# Mutating a minibinder against SecB

The target was SecB from Halanaerobium, a subunit of the bacterial preprotein translocase. The site lay along an exposed β-strand, with a nearby helix and a long C-terminal loop supplying further surface.

Target sequence: METINFKDSIIELKNVEYKNIGISQDIIDDIEKDKEFSIEMKTEDNYKIQELNENHVTLEYKRKKYFIPESFYEIEIIVTINYNLECEDPDLDEVKEDIDKNKKQLLLPASTQASLLIAQLTNVDTNKIPDFDPPFYKG

The starting design was a 67-residue minibinder: NIYFRIRPFGVLIIPRPKNYIILIAYRPKDDPRIIRIHFFALDKDASEEEIMEEIEKRVERIEKEQQ

Folding the sequences together gives this model.
């Protein structure tokens, strides 16, 4: 366990989905009827181990940002991080446990990239909503 | 659109043909994983002072509701 090292991260952007929803007429109607309305913006982070062998780990990071009820936009970003493993004959279960224990650190390059992309995507139209989420993994 | 902050709140003013739609975004104390966005509308004839007064009233109300 102590000898497992994750080195030389390589980050690859695999997918960016942006769905422009806008301010729906239903939300506008509710505001005009009741004068006030509240919604929630949520961020969901998930990861999975996409590939694991004696020399290599590929982690797939996914961030989804959306509103309840559905409004403004929906964003999904998928990023992979590739690490070299420095460990002789690794126990796969021990590697998986070590990844889970250290996921915030191991996923930080991907979650940082996702935060930057979301900031760029949400600054380009009239649907801009303030984003207070920090750049780290939120799982 | 006009965006500014009244820390810890984010505020967005969206002008529309017949009104302003105003958003106040904040992170609830009881659930740090979400951002709650409060919406309200003001008539298009509202002055800048009236808009700011209504925003400040709602910020104060939200602060009280969280404590």
């Amino acid at each position: 366990m102590e000898t497992i090292n994750f080195k030389d991260s390589i980050i690859e952007l695999k997918n960016v989905e942006y769905k422009n929803i806008g301010i729906s007429q239903d939300i506008i109607d509710d505001i005009e009827k009741d004068k006030e309305f509240s919604i929630e913006m949520k961020t969901e982070d998930n990861y999975k181990i996409q590939e694991l062998n004696e020399n290599h780990v590929t982690l797939e990071y996914k961030r989804k940002k959306y509103f309840i009820p559905e409004s403004f936009y929906e964003i999904e970003i998928i990023v992979t991080i590739n690490y070299n493993l420095e460990c002789e004959d690794p126990d796969l279960d021990e590697v998986k446990e070590d990844i889970d224990k250290n996921k915030k650190q191991l996923l930080l390059p991907a979650s940082t990239q996702a935060s930057l992309l979301i900031a760029q995507l949400t600054n380009v139209d009239t649907n801009k909503i303030p984003d207070f989420d920090p750049p780290f993994y939120k799982g | 659109n006009i965006y500014f902050r009244i820390r810890p709140f984010g505020v967005l003013i969206i002008p529309r043909p017949k009104n302003y739609i105003i958003l106040i975004a904040y992170r609830p104390k009881d659930d740090p994983r979400i951002i709650r966005i409060h919406f309200f509308a003001l008539d298009k004839d509202a002055s800048e002072e009236e808009i700011m007064e209504e925003i400040e009233k709602r910020v104060e109300r939200i602060e009280k509701e969280q404590q």

All structures and binding effects described here were predicted by computation, and none was measured in a laboratory.

In the starting model, the binder's fourth strand paired with the target's strand through backbone hydrogen bonds to SecB Phe37, Ile39 and Met41. A script chose the mutations, all in the binder. Each mutant was built on and compared with the current lead, the best design up to that point.

## Ile35→Tyr, Ile37→Phe, His38→Tyr and Phe39→Met

These mutations all fell on the pairing strand. Ile35 touched target Met41 and Phe132, Ile37 met target Ile39, Phe67 and Ile129, and His38 hydrogen-bonded to target Glu36 and Ser38. Phe39 lay among target Ile31, Phe37, Ile39 and Phe72.

Predicted affinity stayed about the same, and the starting design was kept. The backbone pairing survived. The new phenylalanine reached target Met41, while side-chain contacts with target Phe132, Ser38, Phe37 and Phe72 disappeared, so gains may have offset losses.

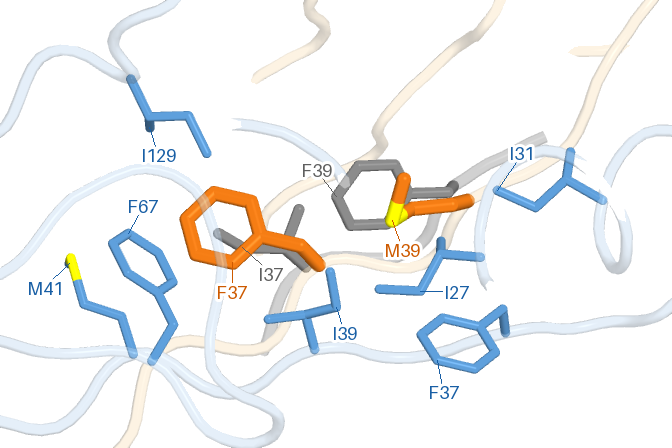
Phe39→Met and Ile37→Phe, with old side chains in gray, new ones in orange and target residues, including Ile31, Ile39, Met41 and Phe67, in blue. Only one of the repeated predictions is pictured each time, with dashes for its possible hydrogen bonds; the description keeps to bonds found in a majority of the models.

## Tyr3→His and Leu23→His

Tyr3, on the first strand, rested against target Pro130, and Leu23, on the third, grazed target Ile129.

The mutant scored below the current lead, and its position on SecB was uncertain. Polar histidines may suit these nonpolar neighbors poorly, though neither was tested alone.

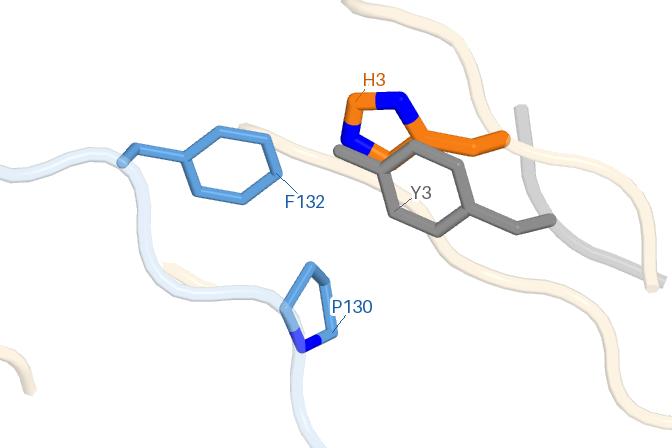
Tyr3→His beside target Pro130 and Phe132.

## Phe9→Met, Ile34→Ser, Phe40→Met and Arg61→Glu

Phe9 had no lasting target contact, and Phe40 only brushed target Ile31 and Glu36. Loop residue Ile34 leaned on target Glu40 and Lys42, while Arg61, on the binder's helix, formed a salt bridge with target Glu36.

Predicted affinity decreased, and the complex could not be modelled reliably. Placing a negative charge near target Glu36 is a plausible cause, but the other mutations may have contributed.

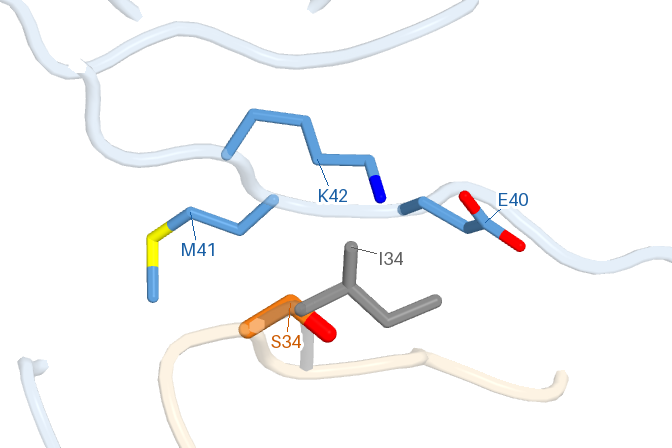
Ile34→Ser with target Glu40, Met41 and Lys42.

## Ile34→Arg and Ile35→Asp

Two isoleucines at the start of the pairing strand became charged. Ile34 had touched target Glu40 and Lys42, and Ile35 target Met41 and Phe132.

This mutant scored level with the current lead. Arg34 gained a salt bridge to target Glu40, while Asp35 kept the backbone bond but sat near the negative target Asp133. Attraction and repulsion may have cancelled.

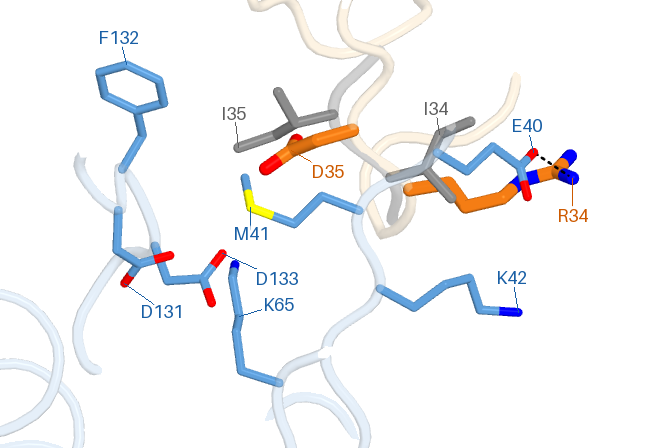
Ile35→Asp and Ile34→Arg near target Glu40, Met41, Lys42 and Asp133.

## Arg16→Gly, Ala25→Ser, Arg33→Ser and Ile34→Leu

In the binder's sheet, Arg16 skimmed target Ile28 and Ala25 touched target Phe132. In the loop, Arg33 hydrogen-bonded to the backbone of target Lys138, and Ile34 met target Glu40 and Lys42.

There was little change in predicted affinity. Leu34 still touched target Lys42, but the other new residues made no consistent contact, suggesting that the lost interactions had contributed little.

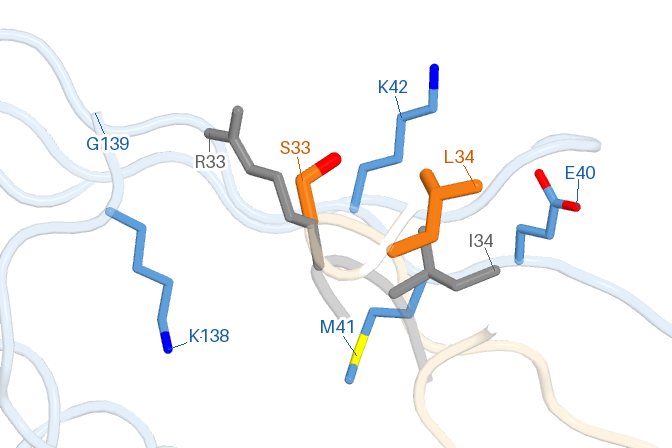
Ile34→Leu and Arg33→Ser with target Glu40, Lys42 and Lys138.

## Phe40→Met

Phe40, on the pairing strand, made only glancing contact with target Ile31 and Glu36.

With methionine there, predicted affinity held steady. Met40 still only brushed target Ile31, as might be expected of a peripheral position.

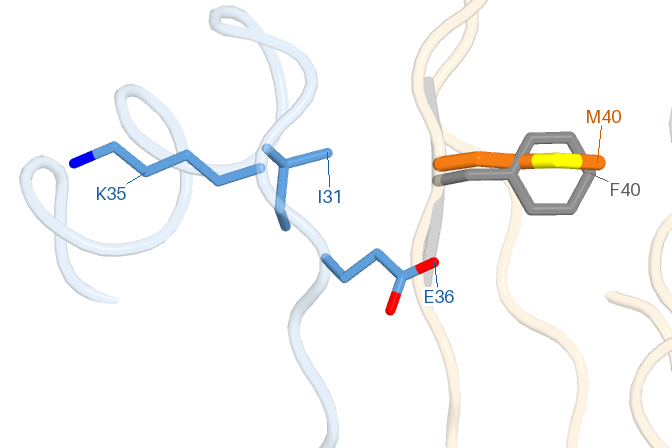
Phe40→Met near target Ile31, Lys35 and Glu36.

## Phe39→Leu

Binder Phe39 paired its backbone with target Phe37 and set its ring among target Ile31, Phe37, Ile39 and Phe72.

Predicted affinity increased, and this mutant became the current lead. Leu39 retained the backbone bond and the packing against target Phe37 and Ile39, but gained no new partner. The contacts do not explain the improvement, though a smaller hydrophobic side chain may fit more easily.

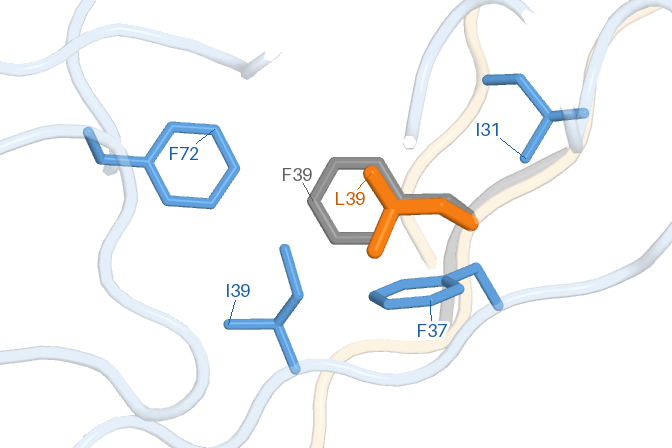
Phe39→Leu among target Ile31, Phe37, Ile39 and Phe72.

## Arg58→Glu

In the current lead, Arg58 reached from the binder's helix to form a salt bridge with target Glu36.

The charge-reversed mutant scored below the lead. Glu58 now lay close to that same glutamate, so an attraction had probably become a repulsion.

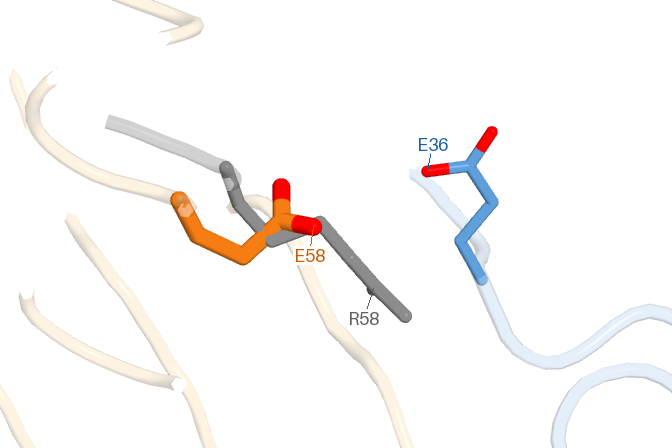
Arg58→Glu opposite target Glu36.

## Asn1→Leu, Ile37→Asn, Leu39→Trp and Arg61→His

Asn1 hydrogen-bonded to the backbone of target Thr126, and Arg61 paired with target Glu36. Ile37 and Leu39 covered the hydrophobic patch around target Ile39.

Predicted affinity decreased sharply, leaving no dependable model of the complex. Tryptophan may have been too bulky where leucine had helped, and histidine would probably weaken the salt bridge, but the effects could not be separated.

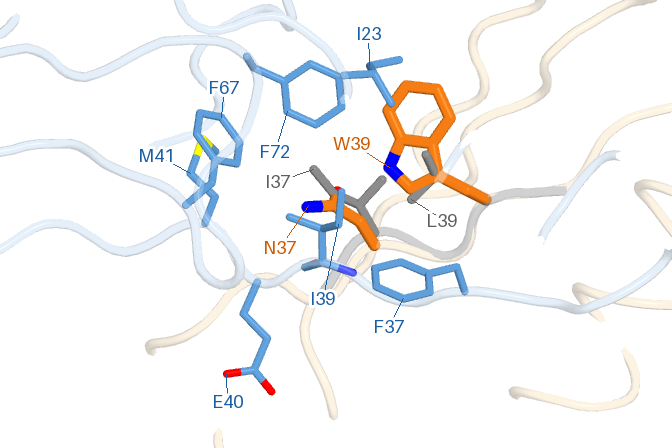
Leu39→Trp and Ile37→Asn, overlaid on the earlier design's pose, with target Phe37, Ile39, Phe67 and Phe72.

## Ile37→Asn

Here asparagine was introduced alone, replacing the isoleucine that sat against target Ile39, Phe67 and Ile129.

The result was a near tie, and the lead kept Ile37. Asn37 lost touch with target Phe67 and Ile129 but added a hydrogen bond to the backbone of target Ile39, which may have compensated. This mutation alone therefore did not account for the previous drop.

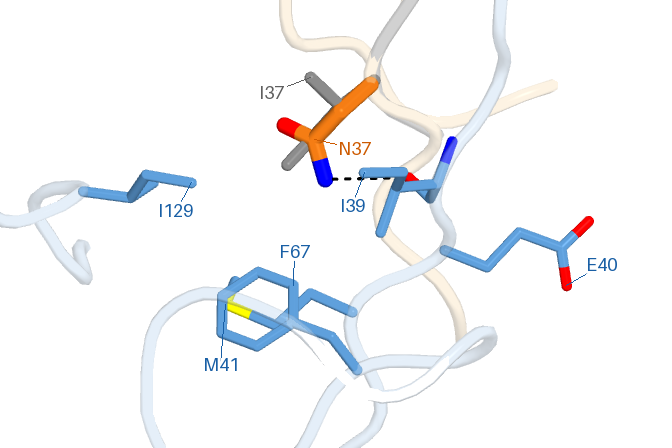
Ile37→Asn with target Ile39, Phe67 and Ile129.

## Arg33→Trp and Ile35→Thr

Loop residue Arg33 now only grazed target Lys138. Ile35 lay against target Met41 and Phe132.

The mutant scored above the current lead, and both mutations were carried forward. Trp33 spread across target Thr43, Arg63, Asp133, Pro134, Phe136 and Lys138, while Thr35 kept its backbone bond and packing with target Met41. The broad indole ring probably helped by burying more surface, although it was never introduced without Thr35.

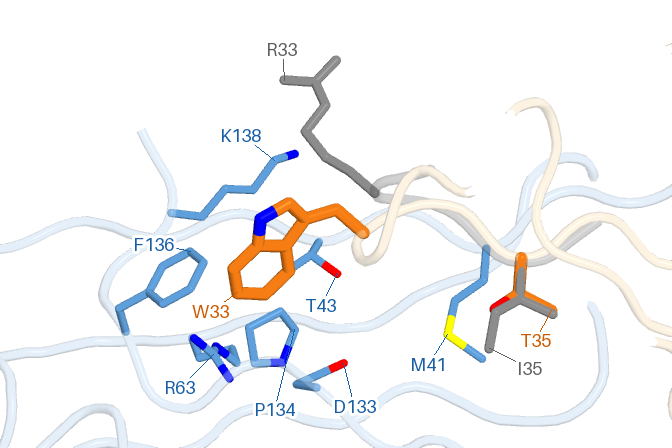
Arg33→Trp and Ile35→Thr, with the old binder overlaid on the new pose, near target Met41, Arg63, Pro134 and Phe136.

## Arg58→His

Arg58, the helix residue salt-bridged to target Glu36, was changed to histidine.

Predicted affinity was essentially unchanged, and arginine stayed. His58 rested against target Glu36 without a salt bridge. Given the earlier glutamate result, avoiding negative charge here seemed to matter more than keeping the ion pair.

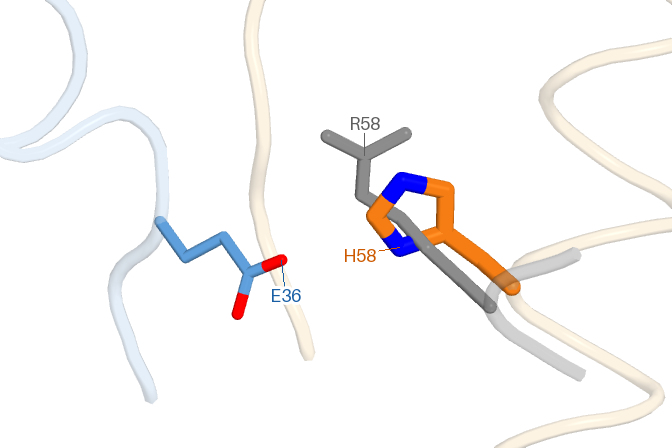
Arg58→His beside target Glu36.

## Arg36→Gln

Arg36, on the pairing strand, formed a salt bridge with target Glu40.

The glutamine mutant scored about even with the current lead and was not adopted. Gln36 touched and hydrogen-bonded to the same glutamate, so a neutral polar partner appeared sufficient.

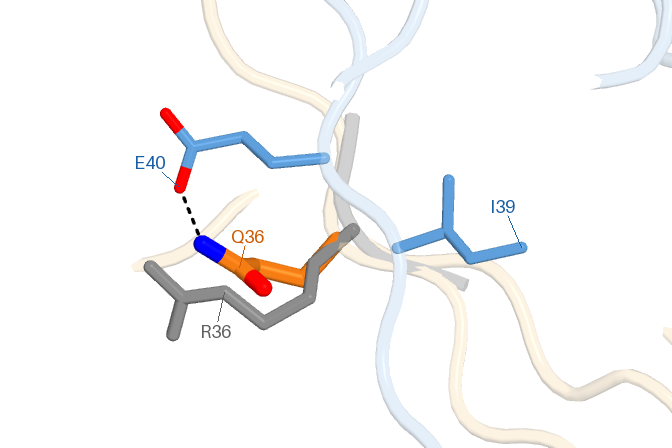
Arg36→Gln with target Ile39 and Glu40.

## Ile21→Leu, Ala25→Ser, Ile34→Thr and Ala41→Leu

Two strand residues faced SecB's helix: Ile21 touched target Ile28 and Ile31, and Ala41 just reached target Ile31. Ala25 had no regular partner by this stage, and Ile34 leaned on target Glu40.

Together the mutations increased predicted affinity, and all four entered the lead. Leu41 lay against target Ile31 and Glu32, and Leu21 shifted to target Ile23. Thr34 stayed on target Glu40, Ser25 had no lasting contact, and binder Arg27 regained a salt bridge to target Asp133. Fuller packing around the helix is a reasonable explanation, but no single mutation can be credited.

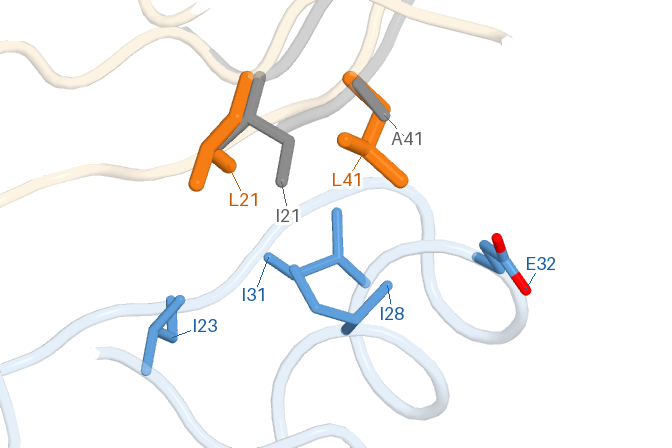
Ala41→Leu and Ile21→Leu with target Ile23, Ile28, Ile31 and Glu32.

## Ile37→Ser

Ile37 still bridged target Ile39, Phe67 and Ile129 from the middle of the pairing strand.

Serine decreased predicted affinity. The backbone pairing remained, but the side-chain packing vanished. Unlike asparagine in an earlier lead, serine added no hydrogen bond in return, which may explain the difference.

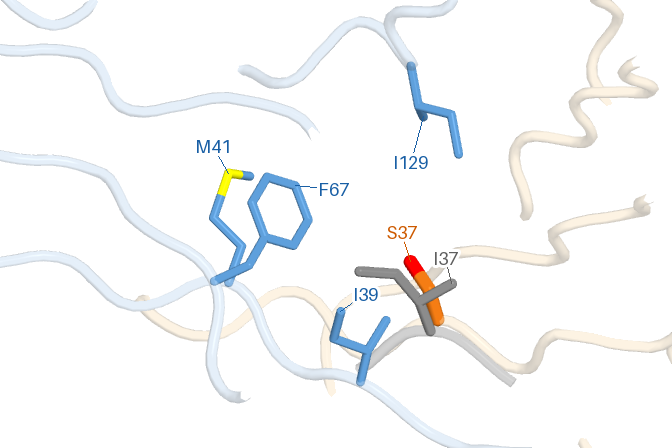
Ile37→Ser among target Ile39, Met41, Phe67 and Ile129.

## Arg16→Leu and Trp33→Tyr

Arg16, on the second strand, now lay against target Ile28. Trp33 covered the patch around target Pro134 and Phe136.

This pair scored below the current lead. Leu16 only skimmed target Ile28, and Tyr33 held none of tryptophan's contacts. Binder Arg27 also lost its bonds to target Asp131 and Phe132. The smaller ring may have been unable to span the patch, although Leu16 could share the blame.

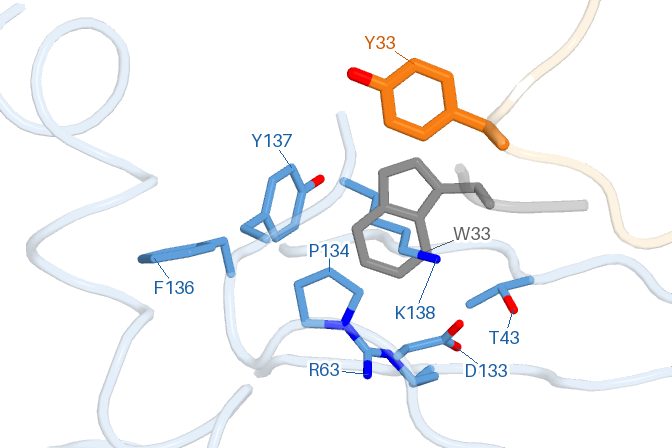
Trp33→Tyr near target Thr43, Arg63, Pro134, Phe136 and Lys138.

## Leu23→Phe and Ile37→Phe

Both original residues touched target Ile129. Leu23 also met target Phe72, and Ile37 met target Ile39 and Phe67.

Predicted affinity decreased. The rings kept those partners, and binder Phe37 added target Met41. Elsewhere, however, binder Tyr3 left target Pro130 and binder Arg27 lost its salt bridge to target Asp133. Since Ile37→Phe had been tolerated in another combination, the trouble may have been Phe23 or crowding by the two rings.

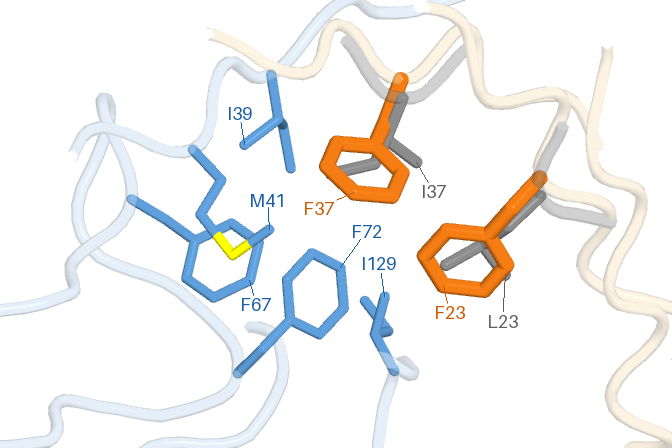
Ile37→Phe and Leu23→Phe with target Ile39, Met41, Phe67, Phe72 and Ile129.

## Asn1→Gly

At the binder's N-terminus, Asn1 hydrogen-bonded to target Asn127 and the backbone of target Thr126.

Removing the side chain made no clear difference to predicted affinity, and the lead was retained. Gly1 bonded to target Asn127 through its own backbone, suggesting that the side chain was dispensable.

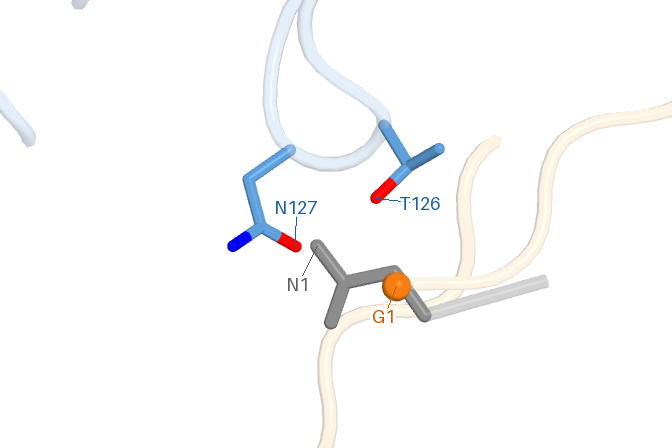
Asn1→Gly beside target Thr126 and Asn127.

## Asn1→Gln

Glutamine added a carbon to the side chain of Asn1, the residue in contact with target Thr126 and Asn127.

The mutant scored on a par with the current lead and was not carried forward. Gln1 kept the bond to the backbone of target Thr126 and rested on target Asn127, again pointing to a tolerant terminus.

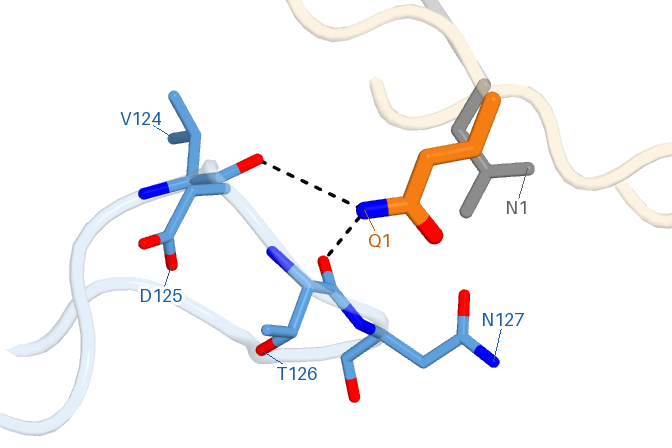
Asn1→Gln with target Val124, Asp125, Thr126 and Asn127.

## The final design

The best design carried Ile21→Leu, Ala25→Ser, Arg33→Trp, Ile34→Thr, Ile35→Thr, Phe39→Leu and Ala41→Leu. Its predicted affinity was far above that of the starting design, and its interface was modelled with confidence.

Final sequence: NIYFRIRPFGVLIIPRPKNYLILISYRPKDDPWTTRIHLFLLDKDASEEEIMEEIEKRVERIEKEQQ

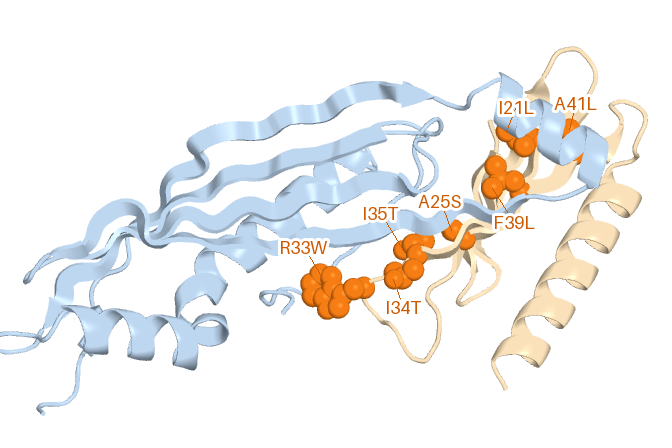
The final complex, with SecB in pale blue, the binder in pale orange and side chains that differ from the start as orange spheres.

## What SecB wants from a binder

The predictions favored a strand paired with target Met41, Ile39 and Phe37 through binder positions 35, 37 and 39. Leucine did better than phenylalanine at 39. Position 37 seemed to need either hydrophobic packing, as with isoleucine, or a compensating hydrogen bond, as with asparagine.

The favored designs also packed against the target at both ends of that strand. Binder Trp33 covered the patch around target Pro134 and Phe136, while binder Leu21 and Leu41 met target Ile23 and Ile31, though each arrived alongside other mutations. Binder Tyr3, Leu23 and Arg27 held the target's C-terminal loop, and Arg58 and Arg61 faced target Glu36. Neutral polar residues were tolerated at binder positions 36 and 58, and positions 1 and 40 appeared forgiving.

The predictions most directly disfavored glutamate at binder position 58 and serine at 37. Less certainly, because the evidence came from combined mutations, they argued against tyrosine at 33, tryptophan at 39, histidines at 3 and 23, phenylalanines at both 23 and 37, and giving up Arg61.